# Reading a nanobody interface on a MaoC-like protein

The target is a bacterial MaoC-like protein, or possibly one domain of it. Its site consists mostly of β-strands, with a short adjoining loop.

Target sequence: MRHYSYESLEPGMKESFQRTVTEEMMELFYRISGDNNPMHMEGGIAKSKGFSGRLVYGMLTASFYSTLVGVYLPGEKCILQELDTSFHKPVYIGDQLLITGTVREKDELFRRVRISAVIRNQRGERVSKAAITVGFYE

Starting nanobody: EVQLVESGGGLVQPGRSLTLSCAASGSISSTDLMGWYRQAPGKQRELVAAIISSITMYADSVKGRFTISRDNAKNSIYLQMNSLRPEDTALYYCARLGTEAYDEDYWGQGTQVTVSS

Structure prediction before any mutation:
Amino acid sequence: MRHYSYESLEPGMKESFQRTVTEEMMELFYRISGDNNPMHMEGGIAKSKGFSGRLVYGMLTASFYSTLVGVYLPGEKCILQELDTSFHKPVYIGDQLLITGTVREKDELFRRVRISAVIRNQRGERVSKAAITVGFYE
Amino acid sequence: EVQLVESGGGLVQPGRSLTLSCAASGSISSTDLMGWYRQAPGKQRELVAAIISSITMYADSVKGRFTISRDNAKNSIYLQMNSLRPEDTALYYCARLGTEAYDEDYWGQGTQVTVSS
């Protein structure tokens, strides 16, 4: 758990971590979201649509942006305010994701920090990108 | 714009060590995401190790045996490979990976490591 204060953050600071997507994560995400789209289900339609297996939920992949800001950059002291994300490649169960965040700018008026983030799979491919705004408790 | 040149590959016996080097054509900094990837014949490229700032990350298959390091003064990164196994046989690539949404990625041409008795 990181503890960066608003004052200690500088543009260009980076944090990174790894996550492997598991079947358990898929089950948990289904249970909390209710998303039973057959594209994500065992025995569903992903293979008939040309994918190598059931697709990981885009929002499950995006949940690691919550870990990025809440645990790593800045960590404990922030609140996630905005997330603008895009998904570029399919993610599959077993993929080893590398999540990297970079501090881009600080908004002194509102004490907000903008973070640019990229998620890569084990082949080095970008699977998702995000622009994230975090605030700090006053 | 950035060229990456790997060296240090070769034929080695199981259990031996090798050090791979990757020289960059421009300055690399501690905030650059640098990595080693490998690709065996008929397999997809996979992450071996990555370094950004003081953070190192490793594939499970190499953890405890391989060590990535960076020498910014020499514009280089290294991969120390100990206790080599036949499964480590692959073409090893150095990469400088973008950390921003639209940054370019740069890849070397690769250096072959073959572990065989």

All structures and changes in binding described here are computed predictions rather than experimental observations. Each mutant is built on and compared with the template, the best design so far. Mutations are always in the binder, and target residues are marked as such. Numbering is sequential along each chain, without an antibody scheme.

## CDR2 and CDR3 across the strands

What happens with leucine in place of Ile55 and aspartate in place of Gly98?

Result: Predicted affinity is about the same, and the template stays. In CDR2, Leu55 settles against target Ser16. In CDR3, Asp98 keeps the backbone hydrogen bond to target Arg120 and adds a salt bridge to target Arg126. Losses elsewhere, including a hydrogen bond to target Lys129, may offset the gains.

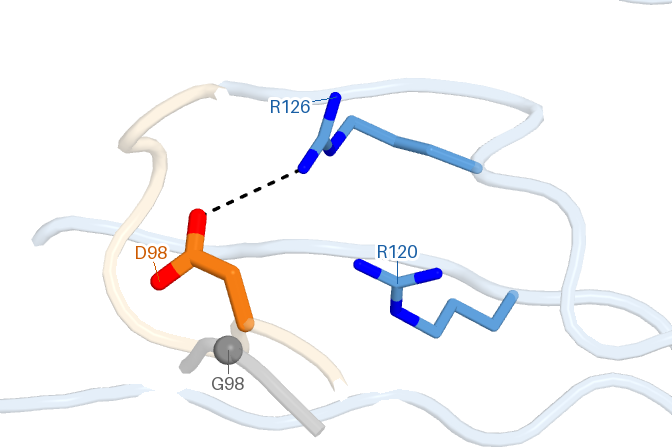
Aspartate (orange) in place of Gly98 (gray), with target Arg120 and Arg126 (blue). These views use one predicted model apiece and draw its polar contacts as dashes; the description keeps to bonds found in a majority of the models.

How does the design fare with proline in place of Gly98 and serine in place of Glu100?

Result: It ranks lower and is dropped. Pro98 preserves the backbone bond, but the short, neutral Ser100 gives up the salt bridge to target Arg104 and most nearby packing. That loss plausibly matters, although the binder also shifts and proline could share the blame.

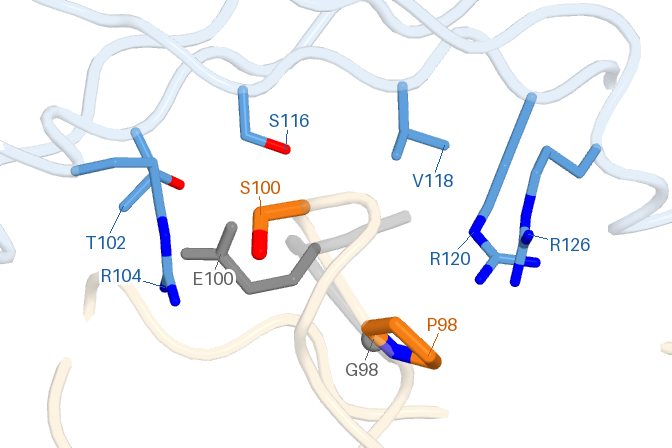
Serine in place of Glu100 and proline in place of Gly98, with target Arg104 and Arg120.

What does phenylalanine in place of Ile55 do?

Result: The modelled interface improves, and this mutant becomes the template. Isoleucine only grazes target Glu15 and Ser16, whereas the ring lies against target Ser16, Phe17, Gln18 and Leu98. Its broad face probably covers these strands better.

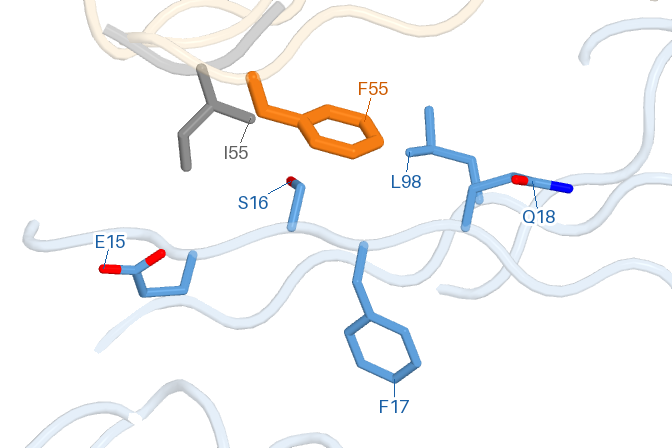
Phenylalanine in place of Ile55, with target Ser16, Phe17, Gln18 and Leu98.

What follows from serine in place of Met57 and methionine in place of Thr99?

Result: Computed binding goes down sharply, so neither is kept. In the template, Met57 rests on target Gln18, Gln96 and Leu98, and Thr99 on target Lys14 and Thr100. The mutant cannot be placed reliably, leaving lost packing at 57 and crowding at 99 as guesses.

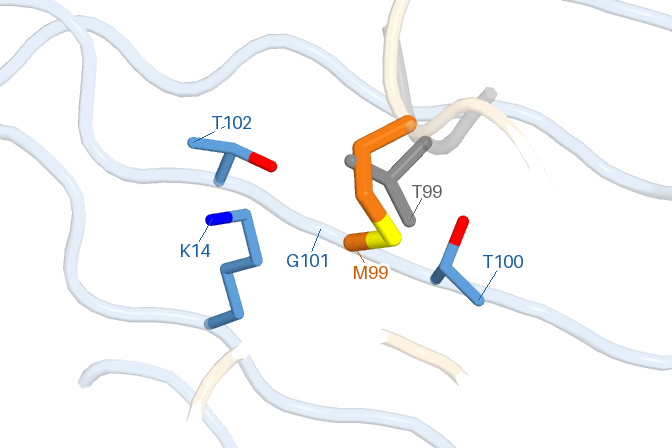
Methionine in place of Thr99, with target Lys14, Thr100 and Thr102.

What about leucine in place of Ile52 and aspartate in place of Tyr102?

Result: The pair comes out ahead in the prediction and joins the template. Leu52 extends the contact from target Lys14 to Glu15, and binder Thr31 gains a backbone hydrogen bond to that lysine. Tyr102 only skims target Lys129, and Asp102 has no lasting partner. The contacts point to leucine, but this mutant cannot separate the two.

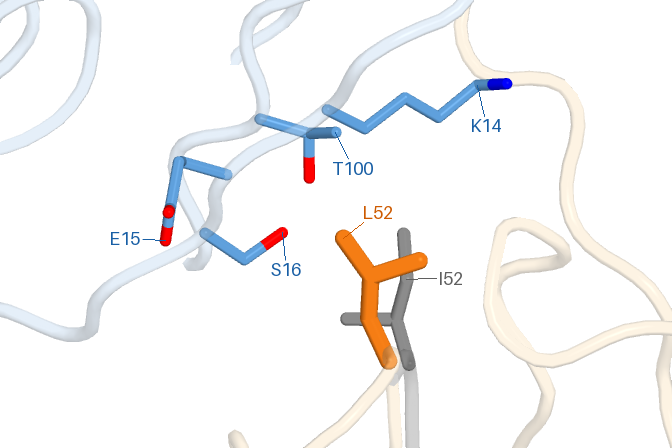
Leucine in place of Ile52, with target Lys14, Glu15 and Ser16.

Where do lysine in place of Leu52 and aspartate in place of Gly98 leave the design?

Result: It ranks far lower and is discarded. No dependable binding geometry emerges. Since Asp98 is tolerated in an earlier pairing, suspicion falls on Lys52, which replaces hydrophobic packing beside target Lys14 with a like charge.

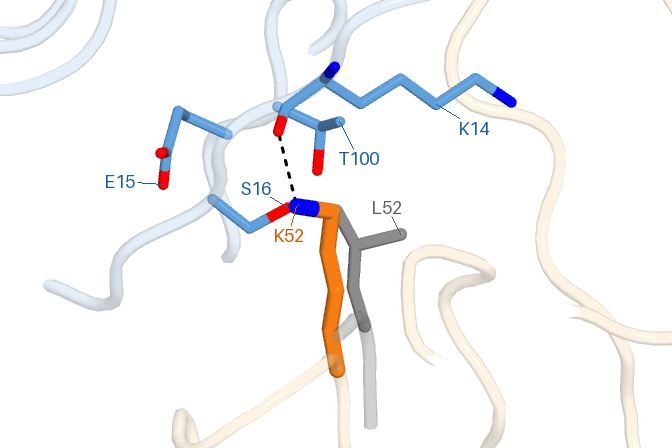
Lysine in place of Leu52, with target Lys14 and Glu15.

## Around target Arg120, Leu98 and Lys14

What is the effect of threonine in place of Leu97, in CDR3?

Result: Predicted affinity is much lower, so leucine stays. Both residues touch target Arg120, though binder Leu52 loses contact with target Glu15. The smaller, more polar threonine may cover the arginine's hydrocarbon stem less well.

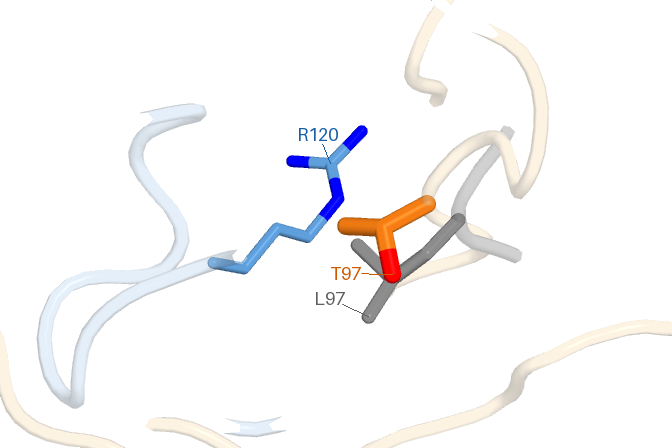
Threonine in place of Leu97, with target Arg120.

How do isoleucine in place of Leu52 and isoleucine in place of Phe55 perform together?

Result: The mutant comes out behind in the prediction and is set aside. Position 52 loses target Glu15, position 55 trades target Ser16, Phe17 and Leu98 for that glutamate, and binder Thr31 loses its hydrogen bond. New contacts from binder Gln44 and Met57 apparently do not compensate.

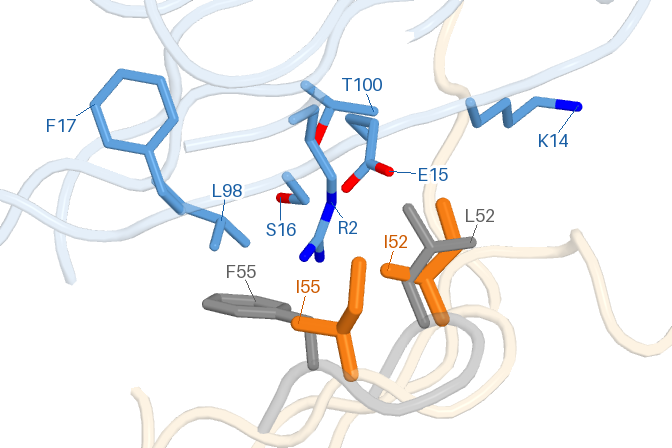
Isoleucine in place of both Leu52 and Phe55, with target Lys14, Glu15, Ser16, Phe17 and Leu98.

What comes of phenylalanine in place of Ala50, in CDR2?

Result: The modelled interface deteriorates badly, and alanine is retained. Alanine scarcely reaches target Leu98. The ring presses on it and on target Ser16, but binder Phe55 and Met57 both lose that leucine, suggesting that the added bulk displaces useful packing.

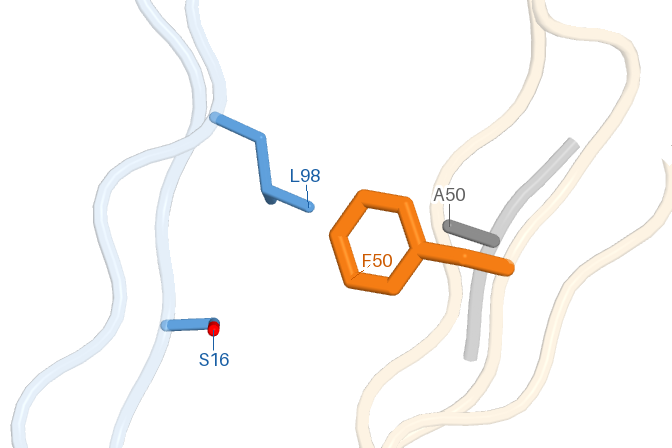
Phenylalanine in place of Ala50, with target Ser16 and Leu98.

How does isoleucine in place of Thr99 compare?

Result: It ranks far lower, leaving the template unchanged. Both side chains sit against target Lys14 and Thr100, so the contacts do not explain the drop. Threonine's hydroxyl may suit these polar neighbours better.

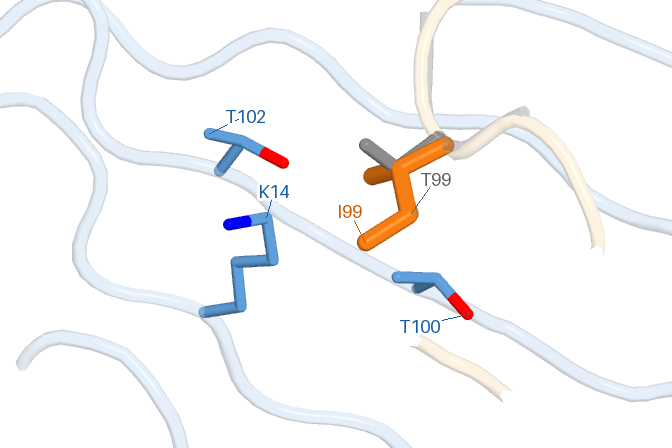
Isoleucine in place of Thr99, with target Lys14 and Thr100.

What happens with asparagine in place of Tyr58 and tyrosine in place of Glu100?

Result: Computed binding goes down, and neither is carried forward. In CDR2, position 58 loses its backbone hydrogen bond to target Gln96. Tyr100 lies against target Thr102 and Arg104 but lacks glutamate's salt bridge and its hydrogen bonds to target Ser116 and Arg126. Either mutation could be responsible.

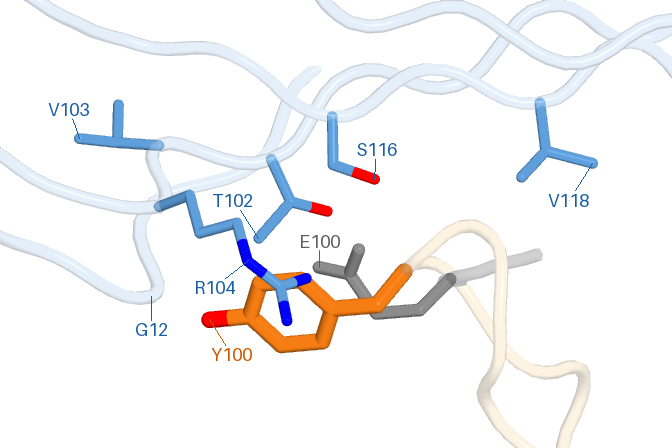
Tyrosine in place of Glu100, with target Thr102, Arg104 and Ser116.

What does tyrosine in place of Leu97 do?

Result: The mutant falls far behind in the prediction and is dropped. The ring keeps contact with target Arg120 and reaches target Leu98, while target Thr100 exchanges binder Thr99 for Leu33. With threonine also disfavoured, this position seems to need leucine's size and hydrophobic shape.

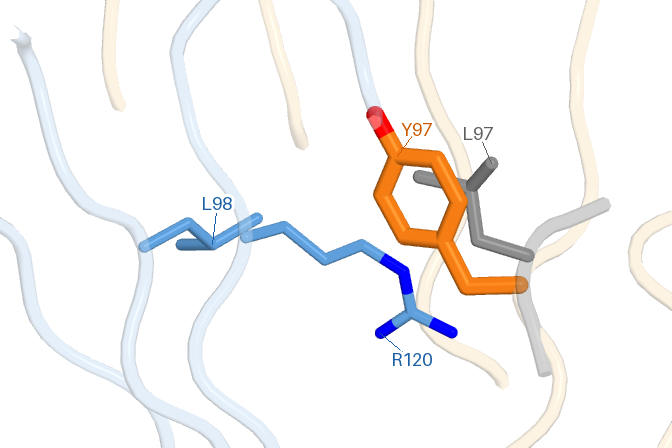
Tyrosine in place of Leu97, with target Leu98 and Arg120.

What about isoleucine in place of Phe55 on its own?

Result: Predicted affinity is essentially unchanged, and Phe55 stays. Isoleucine makes only glancing contacts, but binder Met57 takes over target Ser16 and Phe17, perhaps compensating. This mutant differs from the lower-ranking double isoleucine mutant only at 52, which suggests that Leu52 helps and makes the ring dispensable.

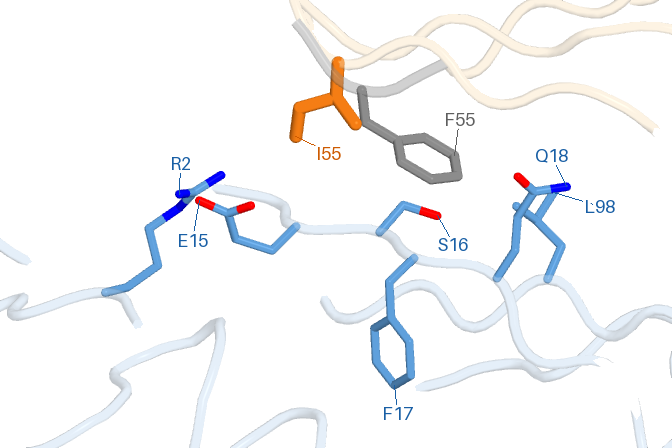
Isoleucine in place of Phe55, with target Ser16, Phe17 and Leu98.

## The basic patch and the flanking strands

What follows from glutamate in place of Asp105, in CDR3?

Result: Computed binding drops steeply, so aspartate remains. Both acids form salt bridges with target Arg120 and Arg126, and the contacts leave the outcome unexplained. The extra methylene may strain the arrangement.

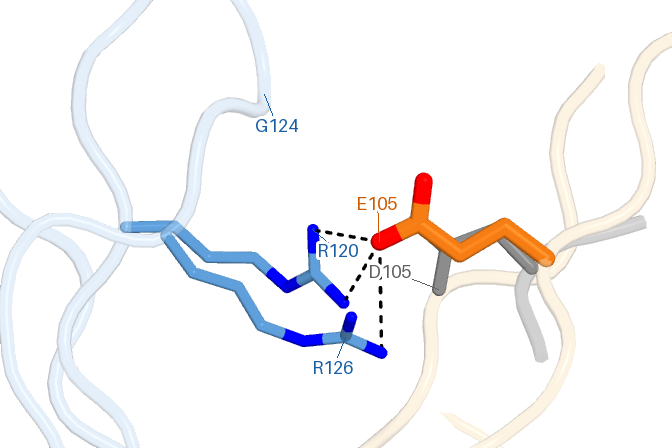
Glutamate in place of Asp105, with target Arg120 and Arg126.

How does threonine in place of Asp103 fare?

Result: It ranks about level with the template, which is kept. The hydrogen bond to target Arg126 comes from the backbone and survives, probably explaining why the side chain matters little.

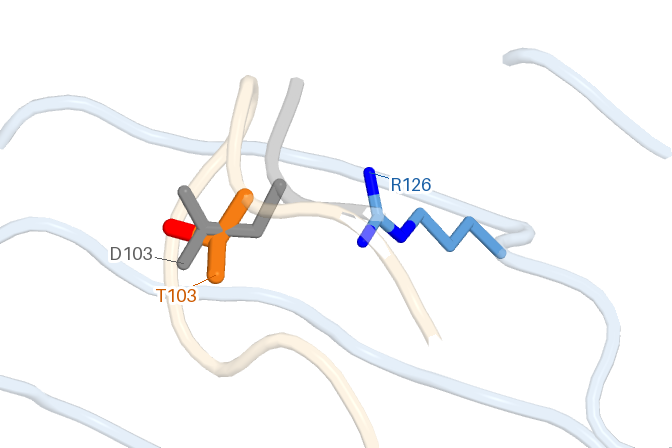
Threonine in place of Asp103, with target Arg126.

What is the effect of valine in place of Phe55 and glutamate in place of Asp105?

Result: Predicted affinity is far lower, and both are discarded. Valine only brushes target Arg2 and Ser16, losing the ring's packing, while Glu105 keeps the salt bridges. Glu105 alone causes a large drop, so valine need not be at fault.

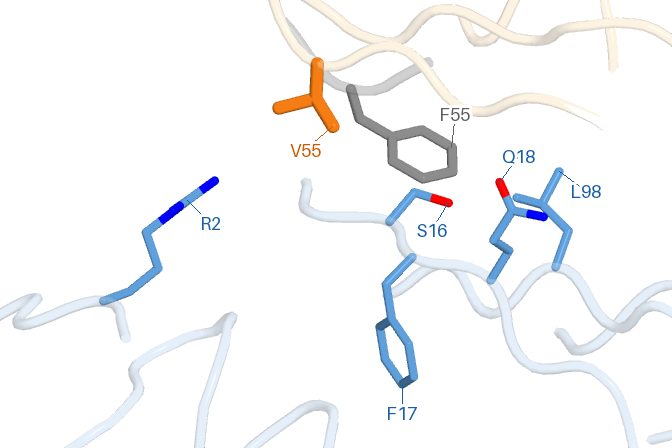
Valine in place of Phe55, with target Arg2, Ser16, Phe17 and Leu98.

What comes of asparagine in place of Thr31 and proline in place of Ala101?

Result: The modelled interface improves, and both enter the template. In CDR1, Asn31 leans on target Lys14 and hydrogen-bonds to the backbone of target Gly12, replacing threonine's backbone bond to the lysine. Pro101 loses alanine's backbone bond to target Arg126 but keeps target Lys129 and adds hydrophobic contact with target Val118. Binder Thr99 gains a hydrogen bond to target Lys14. Neither mutation can be credited alone.

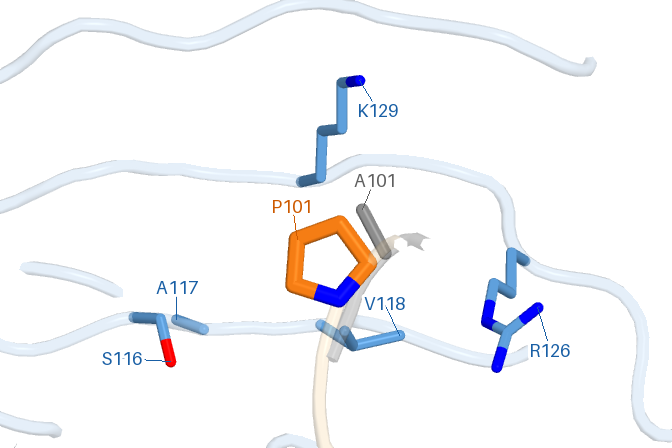
Proline in place of Ala101, with target Val118, Arg126 and Lys129.

## The whole interface

The best design carries Asn31, Leu52, Phe55, Pro101 and Asp102. It ranks far higher than the starting nanobody, and its interface is predicted with confidence.

Final sequence: EVQLVESGGGLVQPGRSLTLSCAASGSISSNDLMGWYRQAPGKQRELVAAILSSFTMYADSVKGRFTISRDNAKNSIYLQMNSLRPEDTALYYCARLGTEPDDEDYWGQGTQVTVSS

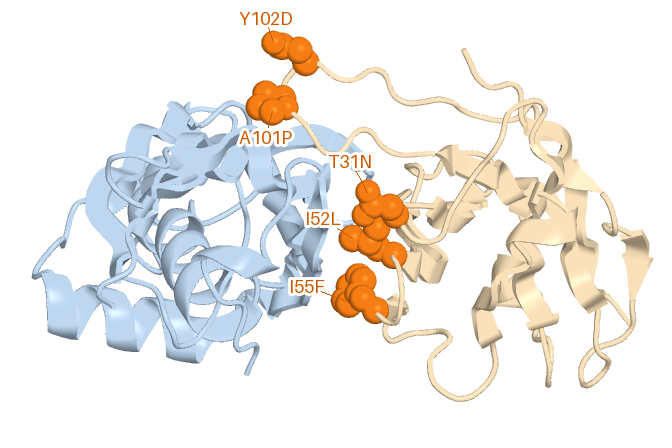
The final complex, with the target pale blue, the binder pale orange and the mutated side chains as orange spheres.

Against this target, the predictions favour a closely fitted CDR3. Asp105 pairs with target Arg120 and Arg126, Leu97 supplies medium-sized hydrophobic packing on target Arg120, and the small, polar Thr99 sits by target Lys14. An acid at 100 facing target Arg104 also appears useful, though that evidence comes from paired mutations.

Along the strands, they favour hydrophobic CDR2 residues: Leu52, probably Met57, and Phe55, whose advantage fades in the template carrying Leu52. Asn31 and Pro101 are favoured as a pair, while position 103 accepts aspartate or threonine. Framework residues 37, 44, 45 and 47 meet the target's Gln122 to Gly124 stretch, but their preferences are untested.

The predictions argue against aromatic bulk at 50 or 97, threonine at 97, larger hydrophobic residues at 99, a longer acid at 105 and, probably, positive charge at 52. On this surface, keeping or adding a contact does not guarantee that predicted affinity will hold.